# A nanobody against the flagellar export chaperone FliS

A single tryptophan stands out in this site on FliS, the flagellar export chaperone from Acidobacteriota. Around it lies a mostly helical surface of leucines and alanines, interspersed with polar and acidic side chains. Our binder is a 123-residue nanobody. Every structure and binding outcome here comes from computation, and none has been measured.

Target sequence: MAYTNSYLEHEVLGATRVELVKILYRSAIEAIAHARRHLKNGEIRERSRQISKAWDILAELNRSLDHMQAGELARSLCELYVYLQNRLLEANAAQSDEPLAEAELLLNTLAEAWNQLPDIDCTY

Starting nanobody: QVQLQESGGGLVQAGSSLRLACAATGSTHSIKNMGWYRQAPGKQRGMVAIIKADGETLYADSVKGRFTISRDNAKNTVYLQMNSLKPEDTATYYCHALAVPVGYIFRGDRNYWGQGTQVTVSS

In silico complex, binder last:
Amino acid sequence: MAYTNSYLEHEVLGATRVELVKILYRSAIEAIAHARRHLKNGEIRERSRQISKAWDILAELNRSLDHMQAGELARSLCELYVYLQNRLLEANAAQSDEPLAEAELLLNTLAEAWNQLPDIDCTY
Amino acid sequence: QVQLQESGGGLVQAGSSLRLACAATGSTHSIKNMGWYRQAPGKQRGMVAIIKADGETLYADSVKGRFTISRDNAKNTVYLQMNSLKPEDTATYYCHALAVPVGYIFRGDRNYWGQGTQVTVSS
Repeated sequence: MAYTNSYLEHEVLGATRVELVKILYRSAIEAIAHARRHLKNGEIRERSRQISKAWDILAELNRSLDHMQAGELARSLCELYVYLQNRLLEANAAQSDEPLAEAELLLNTLAEAWNQLPDIDCTY
Repeated sequence: QVQLQESGGGLVQAGSSLRLACAATGSTHSIKNMGWYRQAPGKQRGMVAIIKADGETLYADSVKGRFTISRDNAKNTVYLQMNSLKPEDTATYYCHALAVPVGYIFRGDRNYWGQGTQVTVSS
């Protein structure tokens, strides 16, 4: 089976579910920040690689929602992750910073919420 | 729960101005970002402007220099001043609020949407 999140393989061992989500957010934000720098510098190949990385991390975050079974929260987050995945694709196609800036801002806002949670095992 | 009430839409001629308002009520202490999105027929909803509680803003490229978002934190209300309106600005405008938990409580909805207000710009 393909590895679902190779970006965090080294850190996943021993991590809790909340810590995994925090790591995924940090990694997505970092990839978007890198993509924004590559866009500014005209480095198309590197920009596209970082956008794909962020897209994959959003897909993994969406898959993690299956474990929450939280109704409103899961639906709300799913809608946002899918929206941001589409914005990332738009940024790459249009070579535009605006969707990357939006994604970075929204993910940073949500990361604040995750960072306030205690380290707990949130099972259904 | 957060409820969002938009006002200020309408039909105007190109070059005119409009001011949209969105009042947030309910459990508003958790609202971190407020903003405006718009959706024209046959298109996906897109960001117009976002404002954070600390006053930081982000604008869509298509509206920079023409639209200004502002926030009255005492009233939990955001405004969108729309100047130099173009027919391309015609859309339903939706207020959006993004909330975070206070403390360690991480439950409930994070995305709140208004019902939308129609803005139509004729040439």

Numbering runs sequentially along each chain and follows no antibody scheme. All substitutions are in the binder, and each trial is built on, and compared with, the best design so far.

## T57I and D109I

Consider T57I with D109I. Does the pair raise, lower or preserve predicted binding? It raises it, and both substitutions are carried forward.

Position 57 in CDR2 makes no lasting contact either way. In CDR3, D109 hydrogen-bonds to the target's S76 but sits near the like charge of E72. Isoleucine bonds to S76 through the backbone and packs against S76, L77 and L110. Trading repulsion for hydrophobic contact plausibly helps, but two residues change and the pose shifts, adding a salt bridge from binder K52 to target E112, so the credit is uncertain.

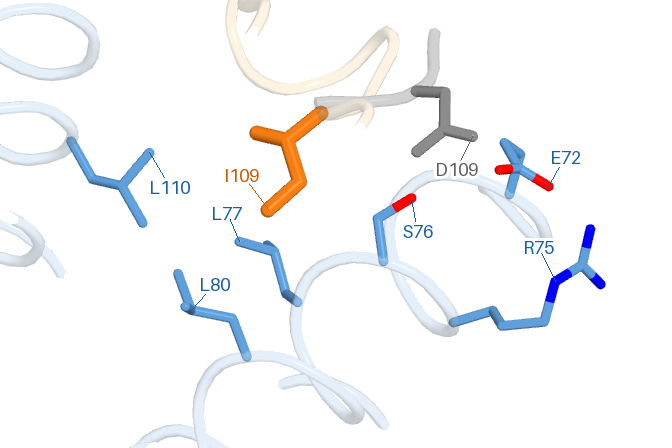
D109I near target E72, S76, L77 and L110, with the old side chain gray, the new one orange and target residues blue. Each close-up shows one of several predicted models, with close polar atoms joined by dashes; the text counts only contacts that most of the models share.

## K52R

Does K52R hurt predicted binding? No, it helps, and we keep it.

This CDR2 lysine rests against the target's L105 and forms a salt bridge with E112. Arginine does both and adds a hydrogen bond to T109. Its longer side chain and branched, charged tip probably let it serve several neighbors at once.

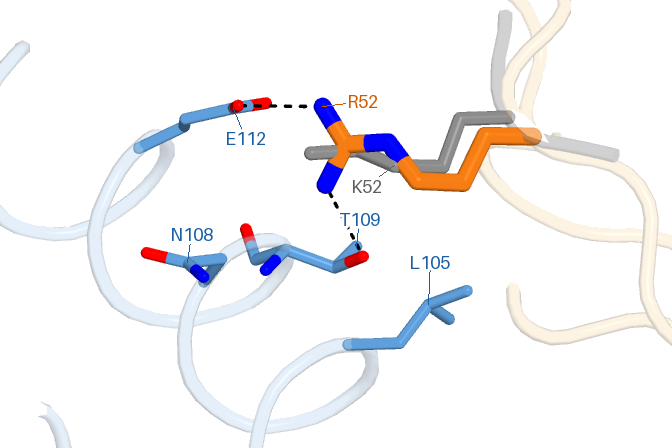
K52R beside target L105, N108, T109 and E112.

## L58W and Y104S

Would L58W with Y104S tighten or loosen the modelled grip? They loosen it greatly, and we discard them.

L58 in CDR2 lies against the target's A101 and E102, while Y104 in CDR3 has no persistent partner by now. The variant cannot be placed reliably, so we have no new contacts to read. Tryptophan may be too bulky against the helix, although losing the tyrosine could also disturb CDR3.

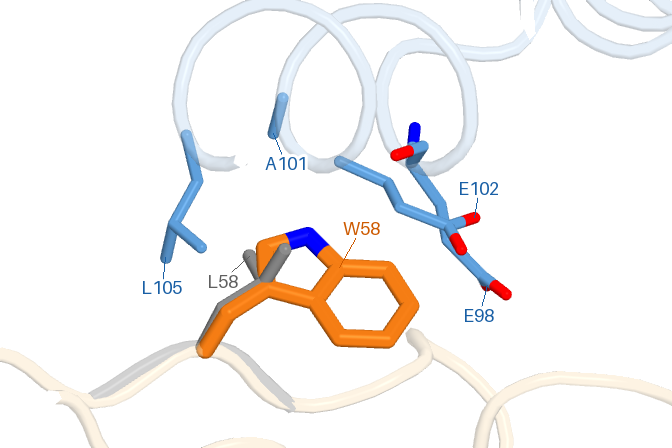
L58W laid onto the earlier pose, with target E98, A101, E102 and L105.

## R52L and G103Y

How does a variant with R52L and G103Y compare in predicted affinity? It falls far short of the best design so far.

No dependable pose emerges. Leucine can supply neither arginine's salt bridge to the target's E112 nor its hydrogen bond to T109. Meanwhile G103, which only grazes the target's Q116, may give CDR3 a flexibility that tyrosine lacks. Either substitution could be responsible.

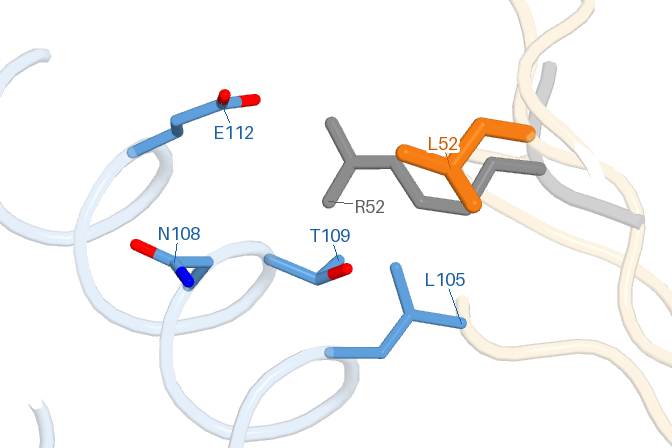
R52L with target L105, N108, T109 and E112.

## L98E, I105L and R110K

Is binding predicted to be tighter or looser after L98E, I105L and R110K? Much looser, so all are dropped.

Within CDR3, L98 contacts the target's T109, I105 lies on A113 and W114, and R110 just brushes E72 and S76. The variant's placement is too uncertain to interpret. Putting a charge where leucine was packed is the natural suspect, since the other substitutions are conservative, but this trial cannot separate them.

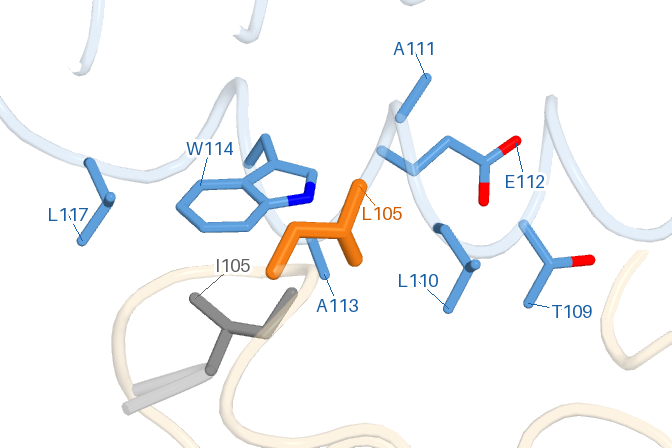
I105L laid onto the earlier pose, near target A113, W114 and L117.

## N33Y

Does N33Y leave predicted affinity intact? No, affinity drops, and asparagine stays.

N33 in CDR1 both packs against and hydrogen-bonds to the target's T109. Tyrosine gives up these contacts and reaches L106, and the binder's R52 also loses its bond to T109. The large ring seems to fit poorly beside this threonine.

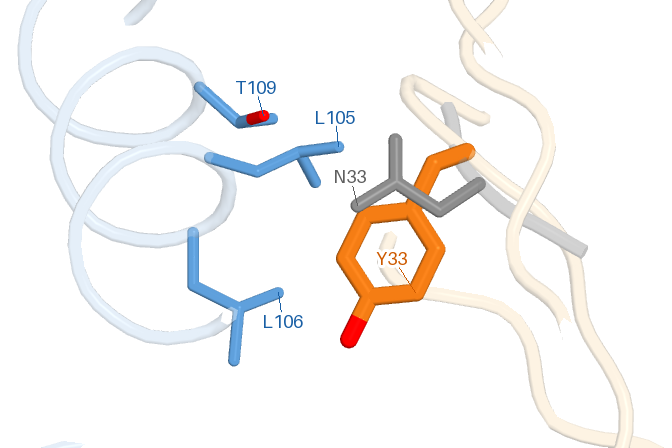
N33Y among target L105, L106 and T109.

## F106S

Take F106S. Does it raise, lower or preserve predicted binding? It roughly preserves it, and the best design so far stands.

F106 in CDR3 nestles against the target's L73, W114 and L117. Serine barely reaches L73, and the binder's I109 loses its backbone bond to S76. These contacts do not explain why so much lost packing costs so little.

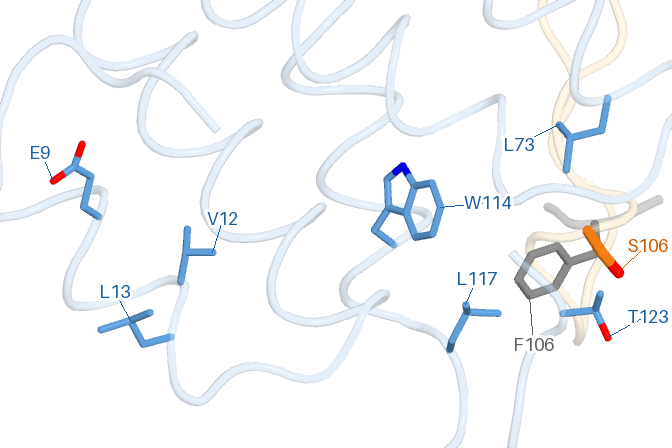
F106S with target L73, W114 and L117.

## N33L, R107L and G108N

Do N33L, R107L and G108N together hurt predicted binding? No, they improve it, and all are carried forward.

R107 in CDR3 has no stable partner, whereas leucine there packs against the target's L77, L110, A113 and W114, a nonpolar patch well suited to it. The binder's I109 gives up target L110 and picks up L80. Position 108 only skims target L73, before and after.

L33 keeps the packing on target T109, though the hydrogen bonds to it from binder positions 33 and 52 disappear. Losing those bonds is therefore unlikely to be the whole explanation for N33Y. L107 offers the most persuasive reason for this gain, but it is never tested alone.

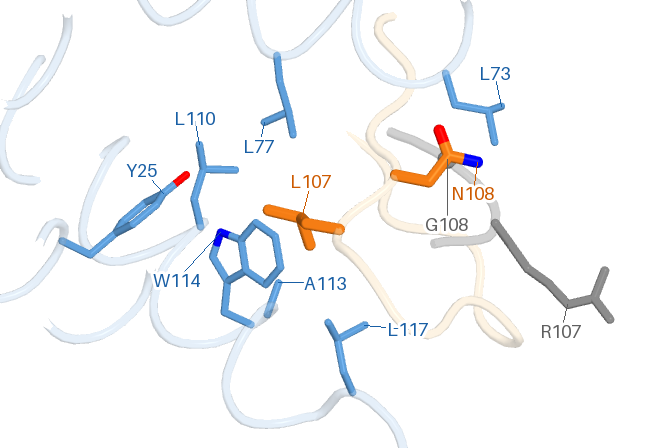
R107L and G108N, with the old binder laid onto the new pose, near target L73, L77, L110, A113 and W114.

## L58A, I105G and F106S

Would L58A, I105G and F106S tighten or loosen the modelled grip? Probably neither, and we do not keep them.

A58 still touches the target's A101 and exchanges E102 for L105, while the binder's I50 takes over E102. Position 105 is marginal as either isoleucine or glycine. S106 gives up target L73 and W114, but the binder's R52 regains its bond to T109. Gains and losses may be cancelling.

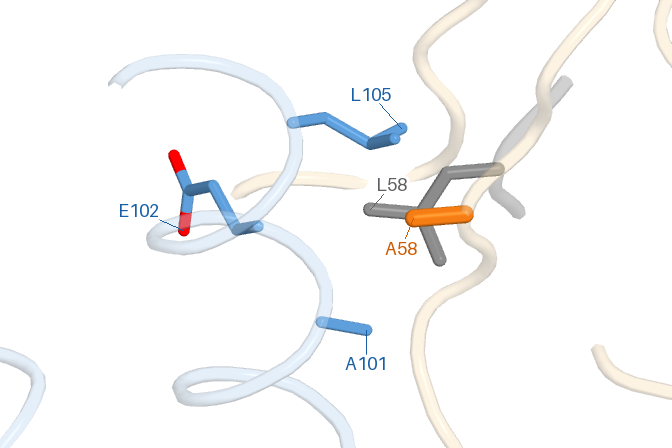
L58A beside target A101, E102 and L105.

## K32P and R110A

How does the variant with K32P and R110A compare in predicted affinity? It closely matches the best design so far, which stays.

K32 in CDR1 leans on the target's T109 and hydrogen-bonds to Q116. Proline loses that bond and scarcely meets T109. In CDR3, alanine replaces an unengaged arginine and packs against target L73. The pose shifts too, bringing the binder's Y37 onto target Y83 and its I50 onto L106, which may offset the losses.

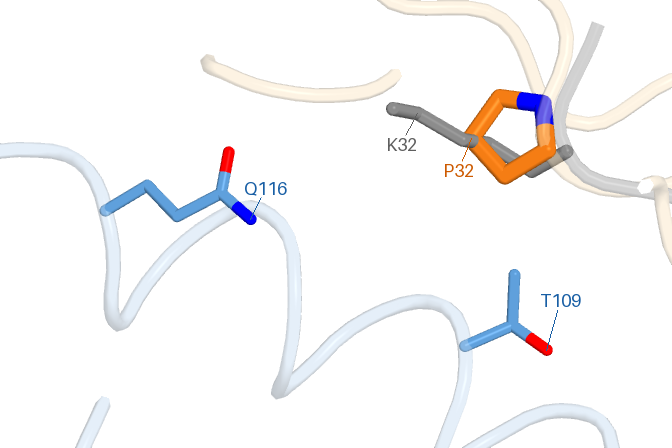
K32P with target T109 and Q116.

## K32P

Is predicted binding tighter or looser after K32P alone? Looser, so lysine stays.

Again proline forfeits the bond to the target's Q116 and most of the contact with T109. The pose moves, and the binder's V100, F106 and L107 lose target A113, L73 and L110, respectively. Proline has no side-chain donor and stiffens the backbone, either of which could matter. The comparison suggests that R110A compensates in the previous trial.

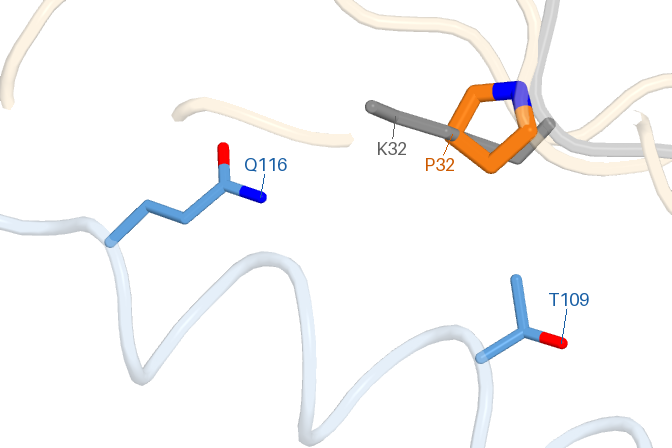
K32P near target T109 and Q116.

## K32P and L58A

Do K32P and L58A together leave predicted affinity intact? No, it falls, and we discard the pair.

This time P32 does pack against the target's T109, but the bond to Q116 is still missing. A58 again trades target E102 for L105, and the binder's I109 loses its packing on S76 and L80. Since K32P alone is also unfavorable, proline is the likelier cause.

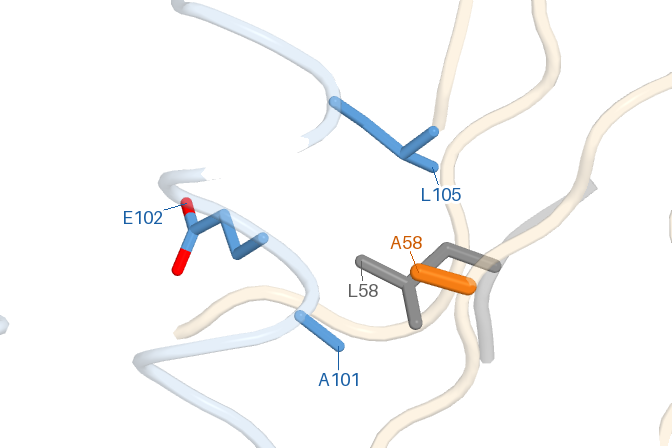
L58A against target A101, E102 and L105.

## L98I, P101L and F106S

Now consider L98I, P101L and F106S. Do they raise, lower or preserve predicted binding? They leave it about the same and are not adopted.

L98, now only faintly touching the target's L110, becomes an isoleucine that packs against L80. Position 101 has no regular contact either way, and S106 again abandons target L73 and W114. New packing at position 98, and from binder V102 onto target Q116, may make up the difference.

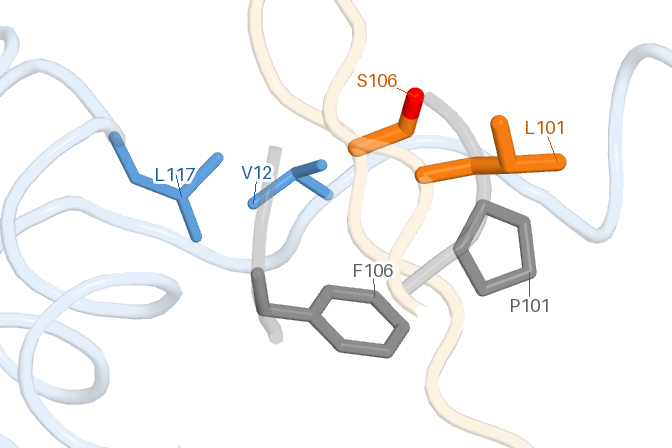
F106S and P101L, with the old binder laid onto the new pose, near target V12 and L117.

## F106S

Does F106S alone hurt predicted binding, now that L107 is present? Yes, binding suffers, and phenylalanine stays.

Serine loses the target's L73 and W114 and only grazes L117. The binder's L107 also loses target L110, while its I109 shifts from L80 to L73 and L110. The same substitution is neutral in the earlier design and in two combinations, so the ring's value appears to depend on its surroundings. Here it may help seat the neighboring CDR3 residues.

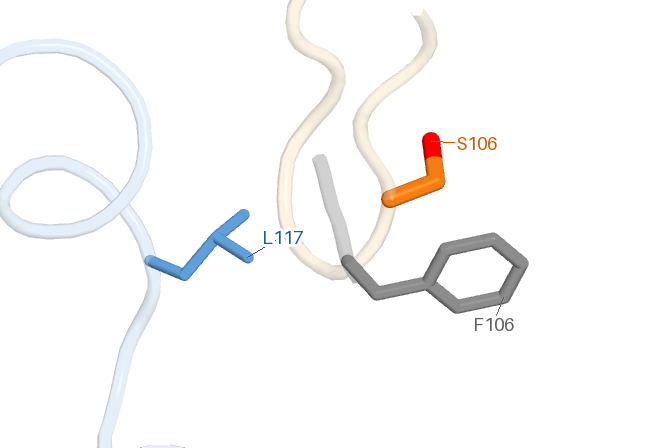
F106S, with the old binder laid onto the new pose, beside target L117.

## L58A and L98I

Would L58A with L98I tighten or loosen the modelled grip? Neither appreciably, so the best design so far is unchanged.

A58 holds only the target's A101, with the binder's I50 again covering E102. I98 now packs against target T109, and the binder's R52 gains contacts with N108 and T109, while K32, F106 and L107 each lose some packing. Both positions seem able to accept these nonpolar alternatives.

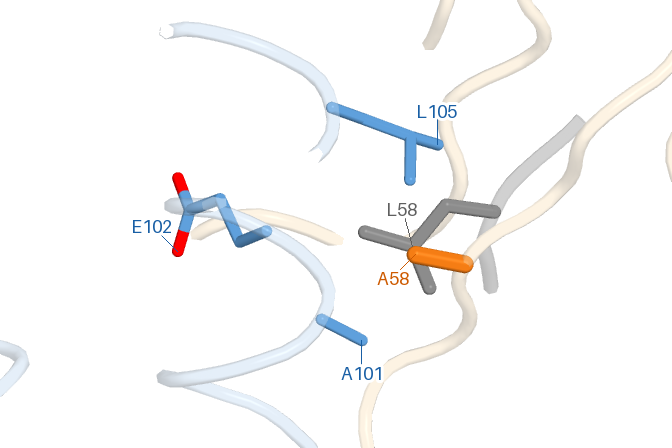
L58A with target A101, E102 and L105.

## L58K and I109N

How does the variant with L58K and I109N compare in predicted affinity? It falls far below the best design so far and is discarded.

L58 packs against the target's A101 and E102, and I109 against S76, L77 and L80. With both replaced, no trustworthy pose remains. Asparagine is a poor chemical match for those leucines, and lysine may be awkward over A101 despite the acids nearby, but their effects cannot be separated.

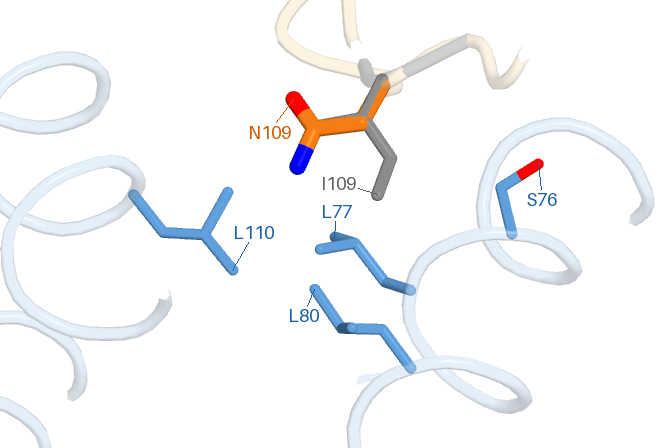
I109N laid onto the earlier pose, with target S76, L77, L80 and L110.

## What this target wants

The best design overall carries N33L, K52R, T57I, R107L, G108N and D109I. It is predicted to bind far better than the starting nanobody, with a confidently modelled interface.

Final nanobody: QVQLQESGGGLVQAGSSLRLACAATGSTHSIKLMGWYRQAPGKQRGMVAIIRADGEILYADSVKGRFTISRDNAKNTVYLQMNSLKPEDTATYYCHALAVPVGYIFLNIRNYWGQGTQVTVSS

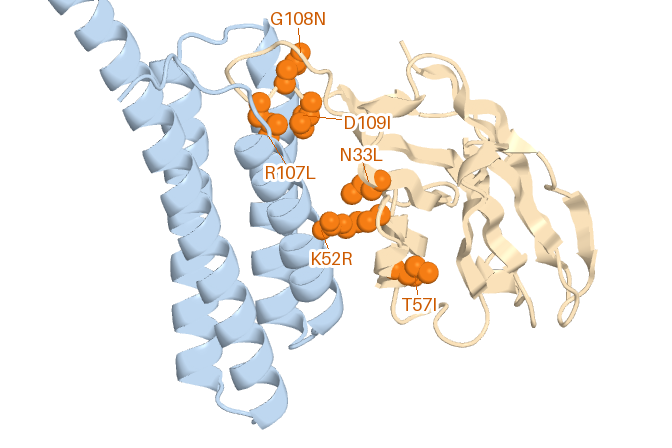
The final complex, with the target pale blue, the binder pale orange and side chains that differ from the start as orange spheres.

The predictions favor a hydrophobic CDR3. Binder L107 covers the target's L77, L110, A113 and W114, and binder I109 covers S76, L77 and L80. Both replace charged residues, although neither substitution is isolated. An aromatic ring at binder position 106 adds target L73 and W114, with a benefit that depends on context.

Along the target's helix from E98 to Q116, the predictions favor mixed chemistry. Arginine at binder position 52 packs on L105 and pairs with E112, and is the one improvement made by a single substitution. Lysine at 32 reaches Q116, leucine at 33 rests on T109, and a modest nonpolar side chain at 58 sits over A101. Framework residues M47 and D61 complete the contact around target E98 and E102.

The predictions argue against tyrosine at 33, proline at 32 and, in the final setting, serine alone at 106. More tentatively, because these appear only in combinations, they discourage tryptophan or lysine at 58, an uncharged residue at 52, an acid at 98 and a polar side chain at 109.